# Mutations in an antibody Fv against molybdopterin synthase sulfur carrier subunit

Target, molybdopterin synthase sulfur carrier subunit from Planctomycetota: MIVHVRLFAAARELAGREVVEILVEEALTVGDLRALLATQVPALAPLLPHVRLAVNSSYASDATQVAAGDEVACIPPVSGG

Starting Fv, with heavy (H:) and light (L:) chains each numbered sequentially: VH: QVQLQESGPGLVKPSETLSLTCTVSGFSDGFYTDHWVRQAPGKGLEWLGVIFFYEETYYNTPFTSRLTISVDTSKNQFSLKLSSVTAADTAVYYCARADDDALRHWGQGTLVTVSS VL: EIVLTQSPDFQSVTPKEKVTITCRASQSIYSALHWYQQKPDQSPKLLIKHASTLQSGIPSRFSGSGSGTDFTLTINSLEAEDAATYYCQQSFLGPVTFGQGTKLEIK

This is the structural model for those sequences.
């Protein structure tokens, strides 16, 4: 399946695009997706430990499952947090 | 289409708490952030803070001890409380929503005067 | 904190002339810069997002350019209704910051 991840703020700028597509063979967790993003979009790797991943407009822990058709967003820190 | 409207008292006494509510009508697809921005008379725009749809907040550094932003999703509202106000907090207060990093939707603004 | 410095602070302009407003960031913000127009007693209005993307309903006489640290808002043929204060804003990293504003008025 293909997972579409929307990028915002610094993540958008570092990756140079608004959406990245991650090809996966089967269902994965948010934690797996974070690791795949670091590998497939190396420019994001330093930022990824500090971002929030949201699934279907809700906060997702790294244990949250990602299914086909889910909306995923990569949200870097907005303030000096 | 999304519309925002601020409401709350226009006059607050020094040392008290300024309390405002932004009512959102319409629907935003996907990710968004909700912001408070103020403008003292004759001055520029000052960002106060943000609340995410999952209720995490970030505040501008000068306001971290005095500012609380909260959301009531059942009423489609988010709110600002600024404690221990002084005359320096007199400003027009705006609520705004960002869909893709830019503040696309703004309320009409409400003047809050801090005076005895 | 990322500081945005606009130039000029104020400009008096004749209708039909070209106007250029600059915004300089204290560090690279790539293209994460947005421009707003604020008329007297009104809310700010988004003109341009991500340095150069003109928003729907904004006249084509407005354009934006730049990346990194140096950004420009251009009004190619000023109209009387363009008398306003203009702000740049960055969304690259928190806290969100605005430039100090550029006030345009008509001669």
């Amino acid at each position: 399946m293909i997972v579409h991840v929307r990028l915002f703020a610094a993540a958008r700028e570092l990756a140079g695009r608004e959406v990245v597509e991650i090809l996966v063979e089967e269902a994965l967790t948010v934690g797996d997706l974070r690791a795949l993003l670091a590998t497939q979009v190396p420019a994001l790797a330093p930022l990824l430990p500090h971002v929030r991943l949201a699934v279907n407009s809700s906060y997702a822990s790294d244990a949250t499952q990602v299914a086909a058709g889910d909306e995923v967003a990569c949200i870097p820190p907005v303030s000096g947090g | 289409q999304v519309q925002l409207q601020e409401s709350g008292p226009g006059l607050v006494k020094p040392s008290e708490t300024l309390s405002l509510t932004c009512t959102v009508s319409g629907f935003s697809d996907g990710f968004y952030t909700d912001h408070w921005v103020r403008q003292a008379p004759g001055k520029g725009l000052e960002w106060l803070g943000v609340i995410f749809f999952y209720e995490e907040t970030y505040y501008n550094t000068p306001f971290t001890s005095r500012l609380t932003i909260s959301v009531d999703t059942s009423k489609n509202q988010f709110s600002l409380k600024l404690s221990s106000v002084t005359a320096a907090d007199t400003a027009v207060y705006y609520c705004a929503r960002a869909d893709d990093d830019a503040l696309r939707h703004w309320g009409q603004g409400t003047l809050v005067t801090v005076s005895s | 904190e990322i500081v945005l410095t606009q130039s000029p602070d104020f400009q008096s302009v004749t209708p039909k002339e070209k106007v250029t407003i600059t915004c300089r960031a204290s560090q690279s913000i790539y293209s994460a810069l947005h421009w707003y127009q604020q008329k007297p007693d009104q809310s700010p209005k988004l003109l341009i997002k991500h340095a150069s993307t003109l928003q729907s309903g904004i006249p084509s006489r407005f354009s934006g350019s730049g990346s990194g640290t140096d950004f420009t808002l251009t009004i190619n043929s000023l109209e009387a209704e363009d008398a306003a204060t203009y702000y740049c804003q960055q969304s690259f990293l928190g806290p969100v910051t605005f430039g100090q504003g550029t006030k345009l008025e008509i001669k």

All structures and binding changes here are computed predictions, not measurements.

## L:A32Y

L:A32, in CDR-L1, rests against target E13. Is tyrosine here enhancing, neutral or detrimental to affinity?

Result: Strongly detrimental, by prediction. The candidate has no reliable bound structure. A phenol ring probably cannot fit where a methyl group sat.

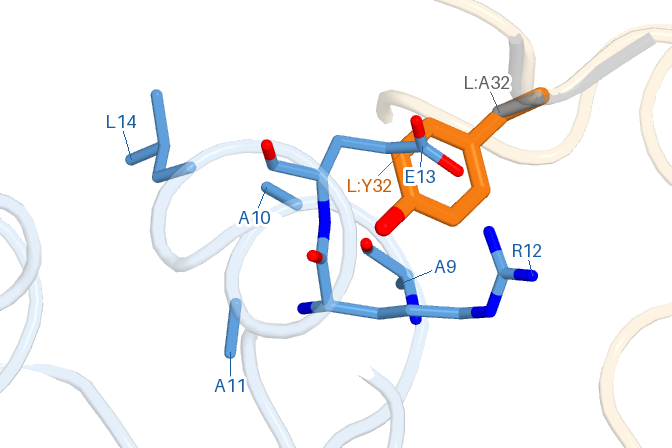
L:A32Y overlaid on the earlier pose near target R12 and E13, with the old side chain gray, the new one orange and target residues blue. Only one of the repeated predictions is pictured each time, with dashes for its possible hydrogen bonds; some don't hold up in repeat predictions, and the text doesn't count them.

## L:F92K

L:F92, in CDR-L3, lies against target A10 and E13 and shares a backbone hydrogen bond with A10. What does lysine do to affinity?

Result: It lowers predicted affinity sharply, leaving the pose uncertain. Lysine could in principle pair with target E13, but the ring's packing seems to matter more.

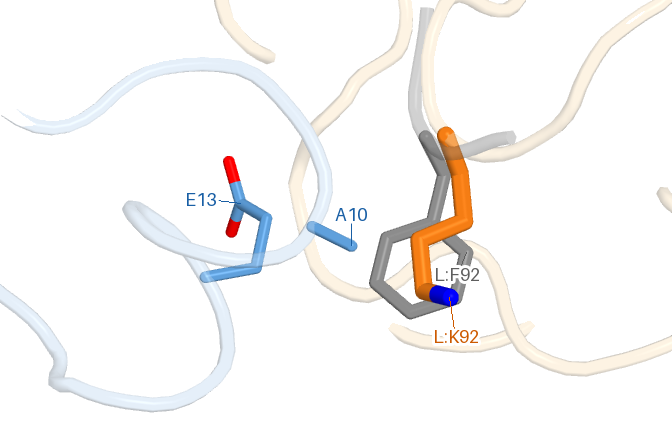
L:F92K overlaid on the earlier pose, beside target A10 and E13.

## L:F92Y and L:P95T

L:F92 contacts target A10 and E13, while L:P95 grazes target V78, S79 and G80. Does combining L:F92Y with L:P95T damage the interface?

Result: Yes, predicted binding suffers greatly, and no dependable pose emerges. The added hydroxyl may fit poorly, or losing proline may loosen CDR-L3; this candidate cannot separate the two.

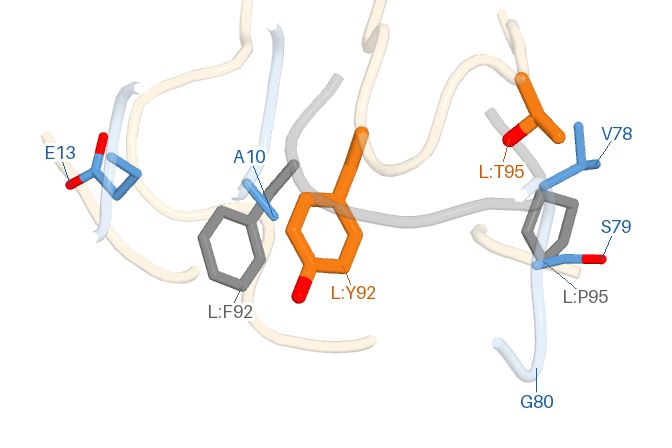
L:F92Y and L:P95T with target A10, E13 and V78 to G80.

## H:F31I

H:F31, in CDR-H1, sits against target F8 and I75. Suppose isoleucine replaces it: what happens to binding?

Result: It is predicted to weaken, with no trustworthy pose. Isoleucine is hydrophobic too, but its shorter, branched shape probably covers this patch less well than a flat ring.

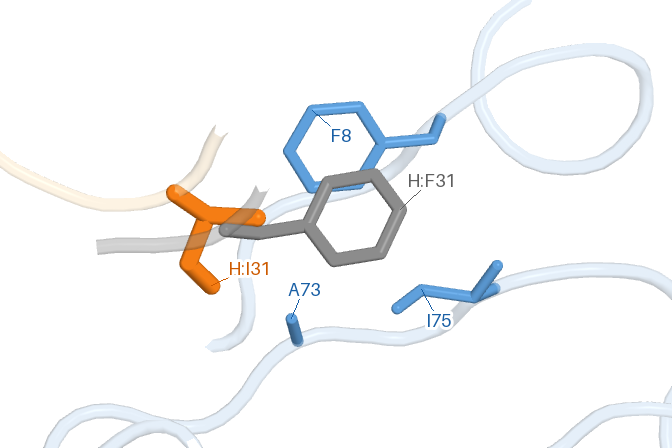
H:F31I with target F8, A73 and I75.

## L:A32K

This mutation puts a positive charge where L:A32 meets target E13. Is it enhancing, neutral or detrimental?

Result: Highly detrimental to modelled binding, and the complex cannot be placed reliably. As with tyrosine, lack of room is the likely cause, despite the complementary charge.

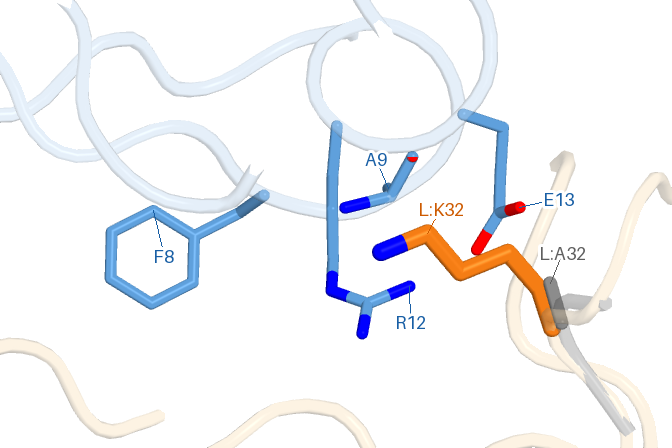
L:A32K overlaid on the earlier pose, near target F8, A9, R12 and E13.

## H:D99G

H:D99, in CDR-H3, only brushes target F8. What does glycine do to affinity?

Result: It leaves predicted affinity about unchanged and is not kept. Glycine still brushes F8, while H:F31 gains contact with target E71 and V72, and H:W47 with target V78. The aspartate may contribute little, or these gains may offset its loss.

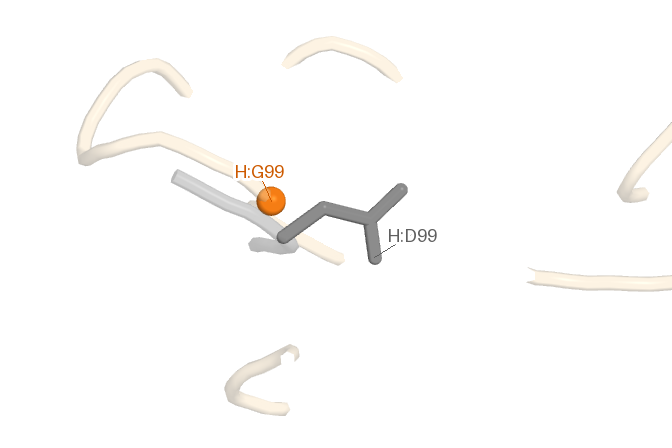
H:D99G, with no target residue close enough to draw.

## H:G30S

H:G30, in CDR-H1, makes only glancing contact with target E71. Does serine here damage the interface?

Result: No, predicted binding benefits, and this candidate becomes the working design. Serine hydrogen-bonds to target E71, and its backbone to target S57. Nearby, H:D29 gains a salt bridge with target R6, and H:F31 meets R6 and E71. The small hydroxyl plausibly anchors the loop against this polar patch.

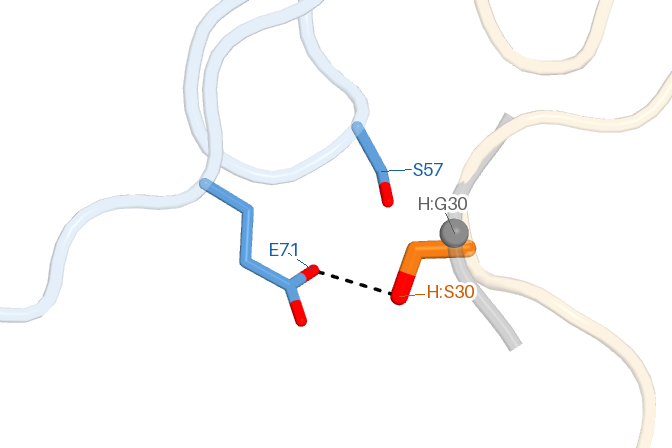
H:G30S with target S57 and E71.

## L:L93D

L:L93, in CDR-L3, leans on target A10. Suppose it becomes aspartate: how does binding respond?

Result: Little change is predicted, so leucine stays. Aspartate leaves A10 and skims target P77 and S79, suggesting that the leucine contact is dispensable.

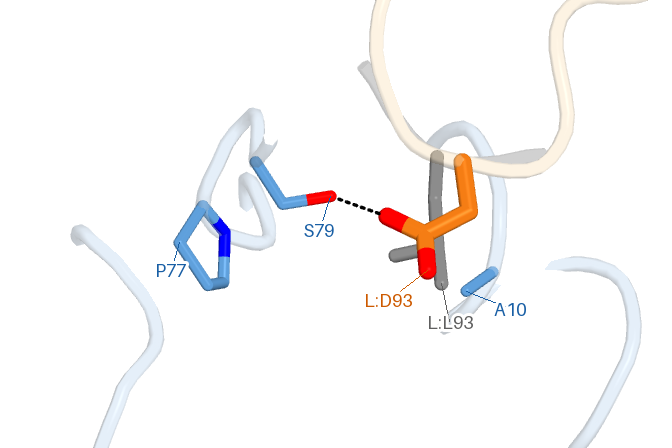
L:L93D with target A10, P77 and S79.

## L:S31Y and L:F92M

L:S31 hydrogen-bonds to target E13 through side chain and backbone, and L:F92 covers target A10 and E13. Are L:S31Y and L:F92M together enhancing, neutral or detrimental?

Result: Severely detrimental to predicted affinity, with no credible pose. Tyrosine may crowd E13, or flexible methionine may poorly replace the ring; neither mutation can be blamed alone.

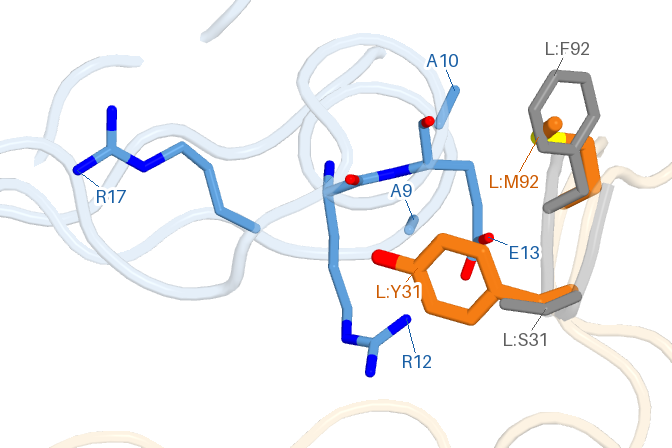
L:S31Y and L:F92M overlaid on the earlier pose, near target A10, R12 and E13.

## H:Y54M and L:L93I

H:Y54, in CDR-H2, lies against target R52 and Y59, and L:L93 against target A10. What do H:Y54M and L:L93I do to affinity?

Result: They leave computed affinity much the same, and neither is kept. Methionine contacts target S57, S58 and Y59, H:E56 also reaches Y59, and isoleucine scarcely meets A10. The new packing may balance what is lost.

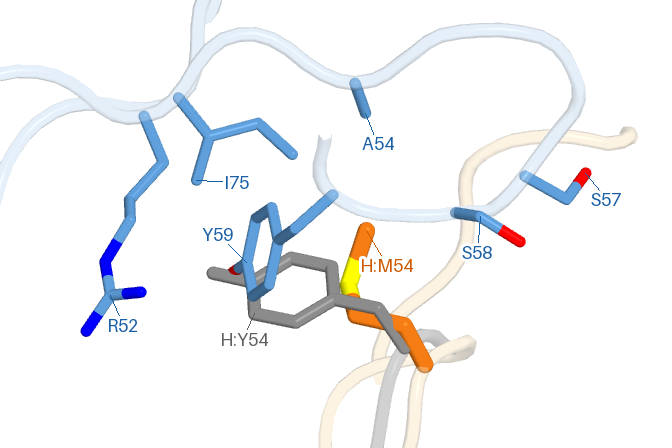
H:Y54M with target R52, S57, S58 and Y59.

## L:Y30L and L:G94D

L:Y30 covers target E13 and L14, while L:G94 forms backbone hydrogen bonds with target V78 and G80. Does pairing L:Y30L with L:G94D harm the interface?

Result: Yes, modelled binding suffers. Leucine keeps E13 but loses L14, and aspartate touches V78 without the backbone bonds. Glycine may allow a close approach that aspartate hinders, though either mutation could contribute.

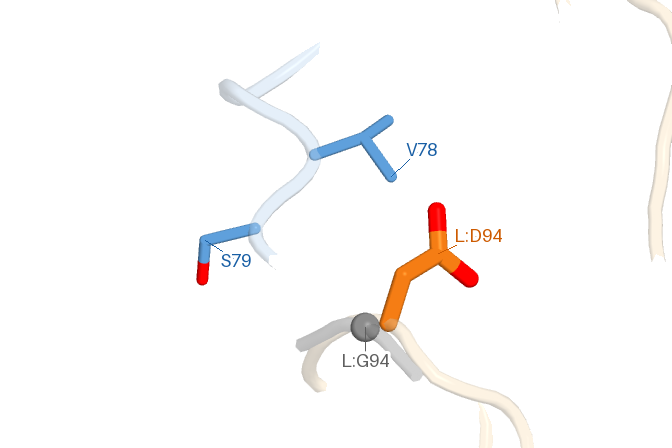
L:G94D with target V78 and S79.

## L:Y30L and L:S31R

In CDR-L1, L:Y30 rests on the target helix at E13 and L14, and L:S31 hydrogen-bonds to E13. Suppose they become leucine and arginine, respectively: what happens to binding?

Result: Hardly any change is predicted, and the working design stands. Leucine reaches both helix residues, arginine keeps the backbone bond to E13, and L:G94 gains one with target P77. Leucine's tolerance here points toward L:G94D in the previous loss, without isolating it.

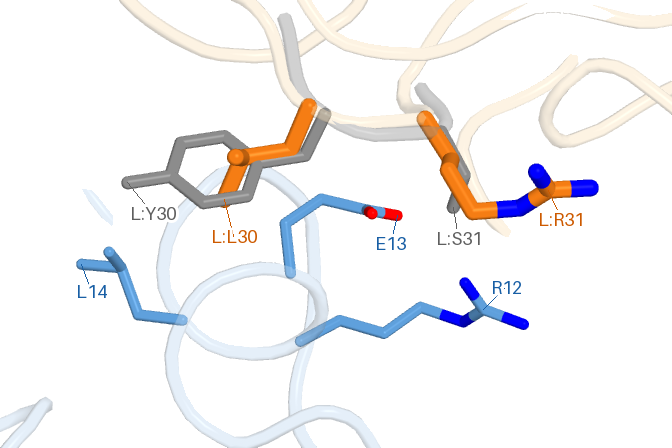
L:Y30L and L:S31R with target R12, E13 and L14.

## H:F31N

In the working design, H:F31 nestles among target R6, F8, E71, V72 and A73. Is asparagine enhancing, neutral or detrimental?

Result: Very detrimental to predicted binding, with no settled pose. A small polar amide probably cannot replace such broad packing. Together with isoleucine, it suggests a need for both size and hydrophobicity.

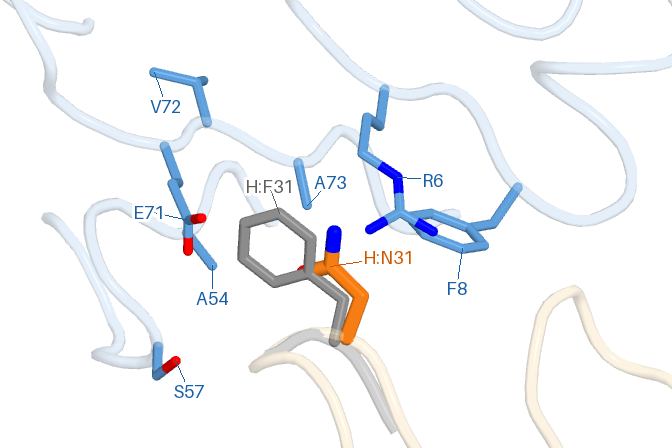
H:F31N overlaid on the earlier pose, among target R6, F8 and E71 to A73.

## L:A32G and L:P95L

L:A32 abuts target E13, and L:P95 lightly touches target V78 and G80. What do L:A32G and L:P95L do to affinity?

Result: They raise predicted affinity, and both enter the working design. Glycine only grazes E13, while leucine settles against target V78 and S79. L:L93 gains a backbone hydrogen bond with target S79, H:S30 a hydrogen bond with target S57, and H:F31 contact with target A54. More room beside the helix, fuller packing on the target loop, or both could explain the gain.

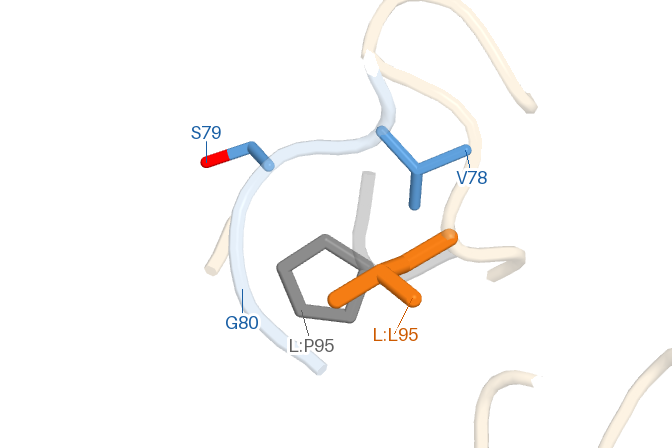
L:P95L with target V78, S79 and G80.

## H:E56I

H:E56, in CDR-H2, forms a salt bridge with target R52. Does isoleucine damage the interface?

Result: Yes, binding is expected to suffer, so glutamate stays. Isoleucine hardly reaches R52, and losing the charge pair is the likely cost.

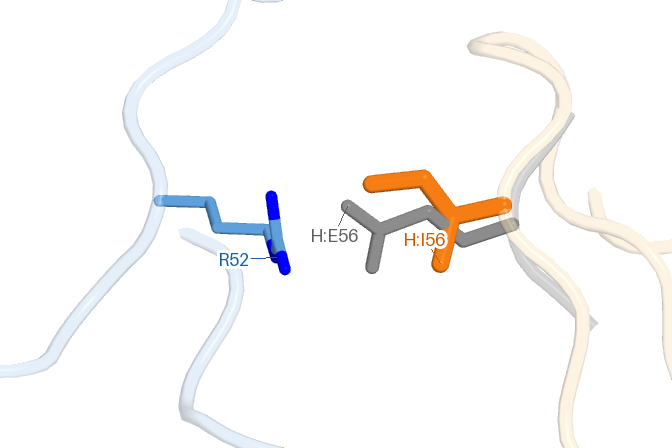
H:E56I with target R52.

## The final design

The best design carries H:G30S, L:A32G and L:P95L, and its predicted binding is far better than that of the starting Fv.

Final sequence: VH: QVQLQESGPGLVKPSETLSLTCTVSGFSDSFYTDHWVRQAPGKGLEWLGVIFFYEETYYNTPFTSRLTISVDTSKNQFSLKLSSVTAADTAVYYCARADDDALRHWGQGTLVTVSS VL: EIVLTQSPDFQSVTPKEKVTITCRASQSIYSGLHWYQQKPDQSPKLLIKHASTLQSGIPSRFSGSGSGTDFTLTINSLEAEDAATYYCQQSFLGLVTFGQGTKLEIK

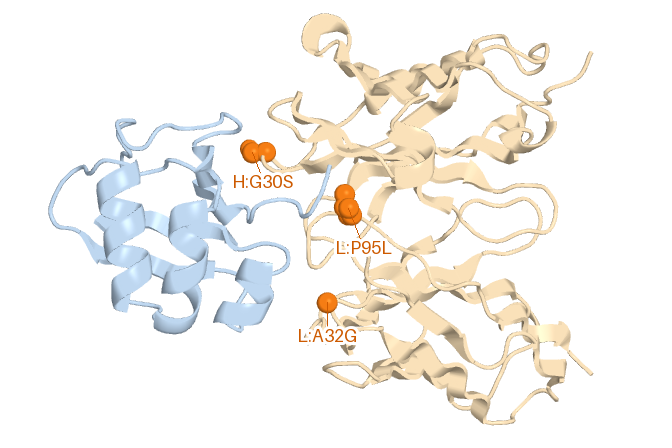
The whole final complex, with the target pale blue, the binder pale orange and side chains that differ from the start as orange spheres.

## What this target wants from a binder

The predictions favor phenylalanine at H:F31, on the patch around target F8 and A73, and at L:F92, against target A10 and E13. Every candidate replacing either fares worse, although only lysine is tried alone at L:F92.

Around these rings, they favor matched polar groups: a small hydroxyl at H:S30 for target S57 and E71, and an acid at H:E56 for target R52. H:D29 pairs with target R6, and H:F52 and H:F53 cover target I75, though no mutation tests them.

In the light chain, they favor a tiny residue at position 32, with glycine there alongside leucine at 95 doing best, and probably glycine at 94 beside target V78. H:Y54, H:D99 and L:L93 appear more forgiving. The changes to avoid are bulk at light position 32, even with an attractive charge, loss of either key phenylalanine, and a hydrophobic replacement for the acid facing target R52.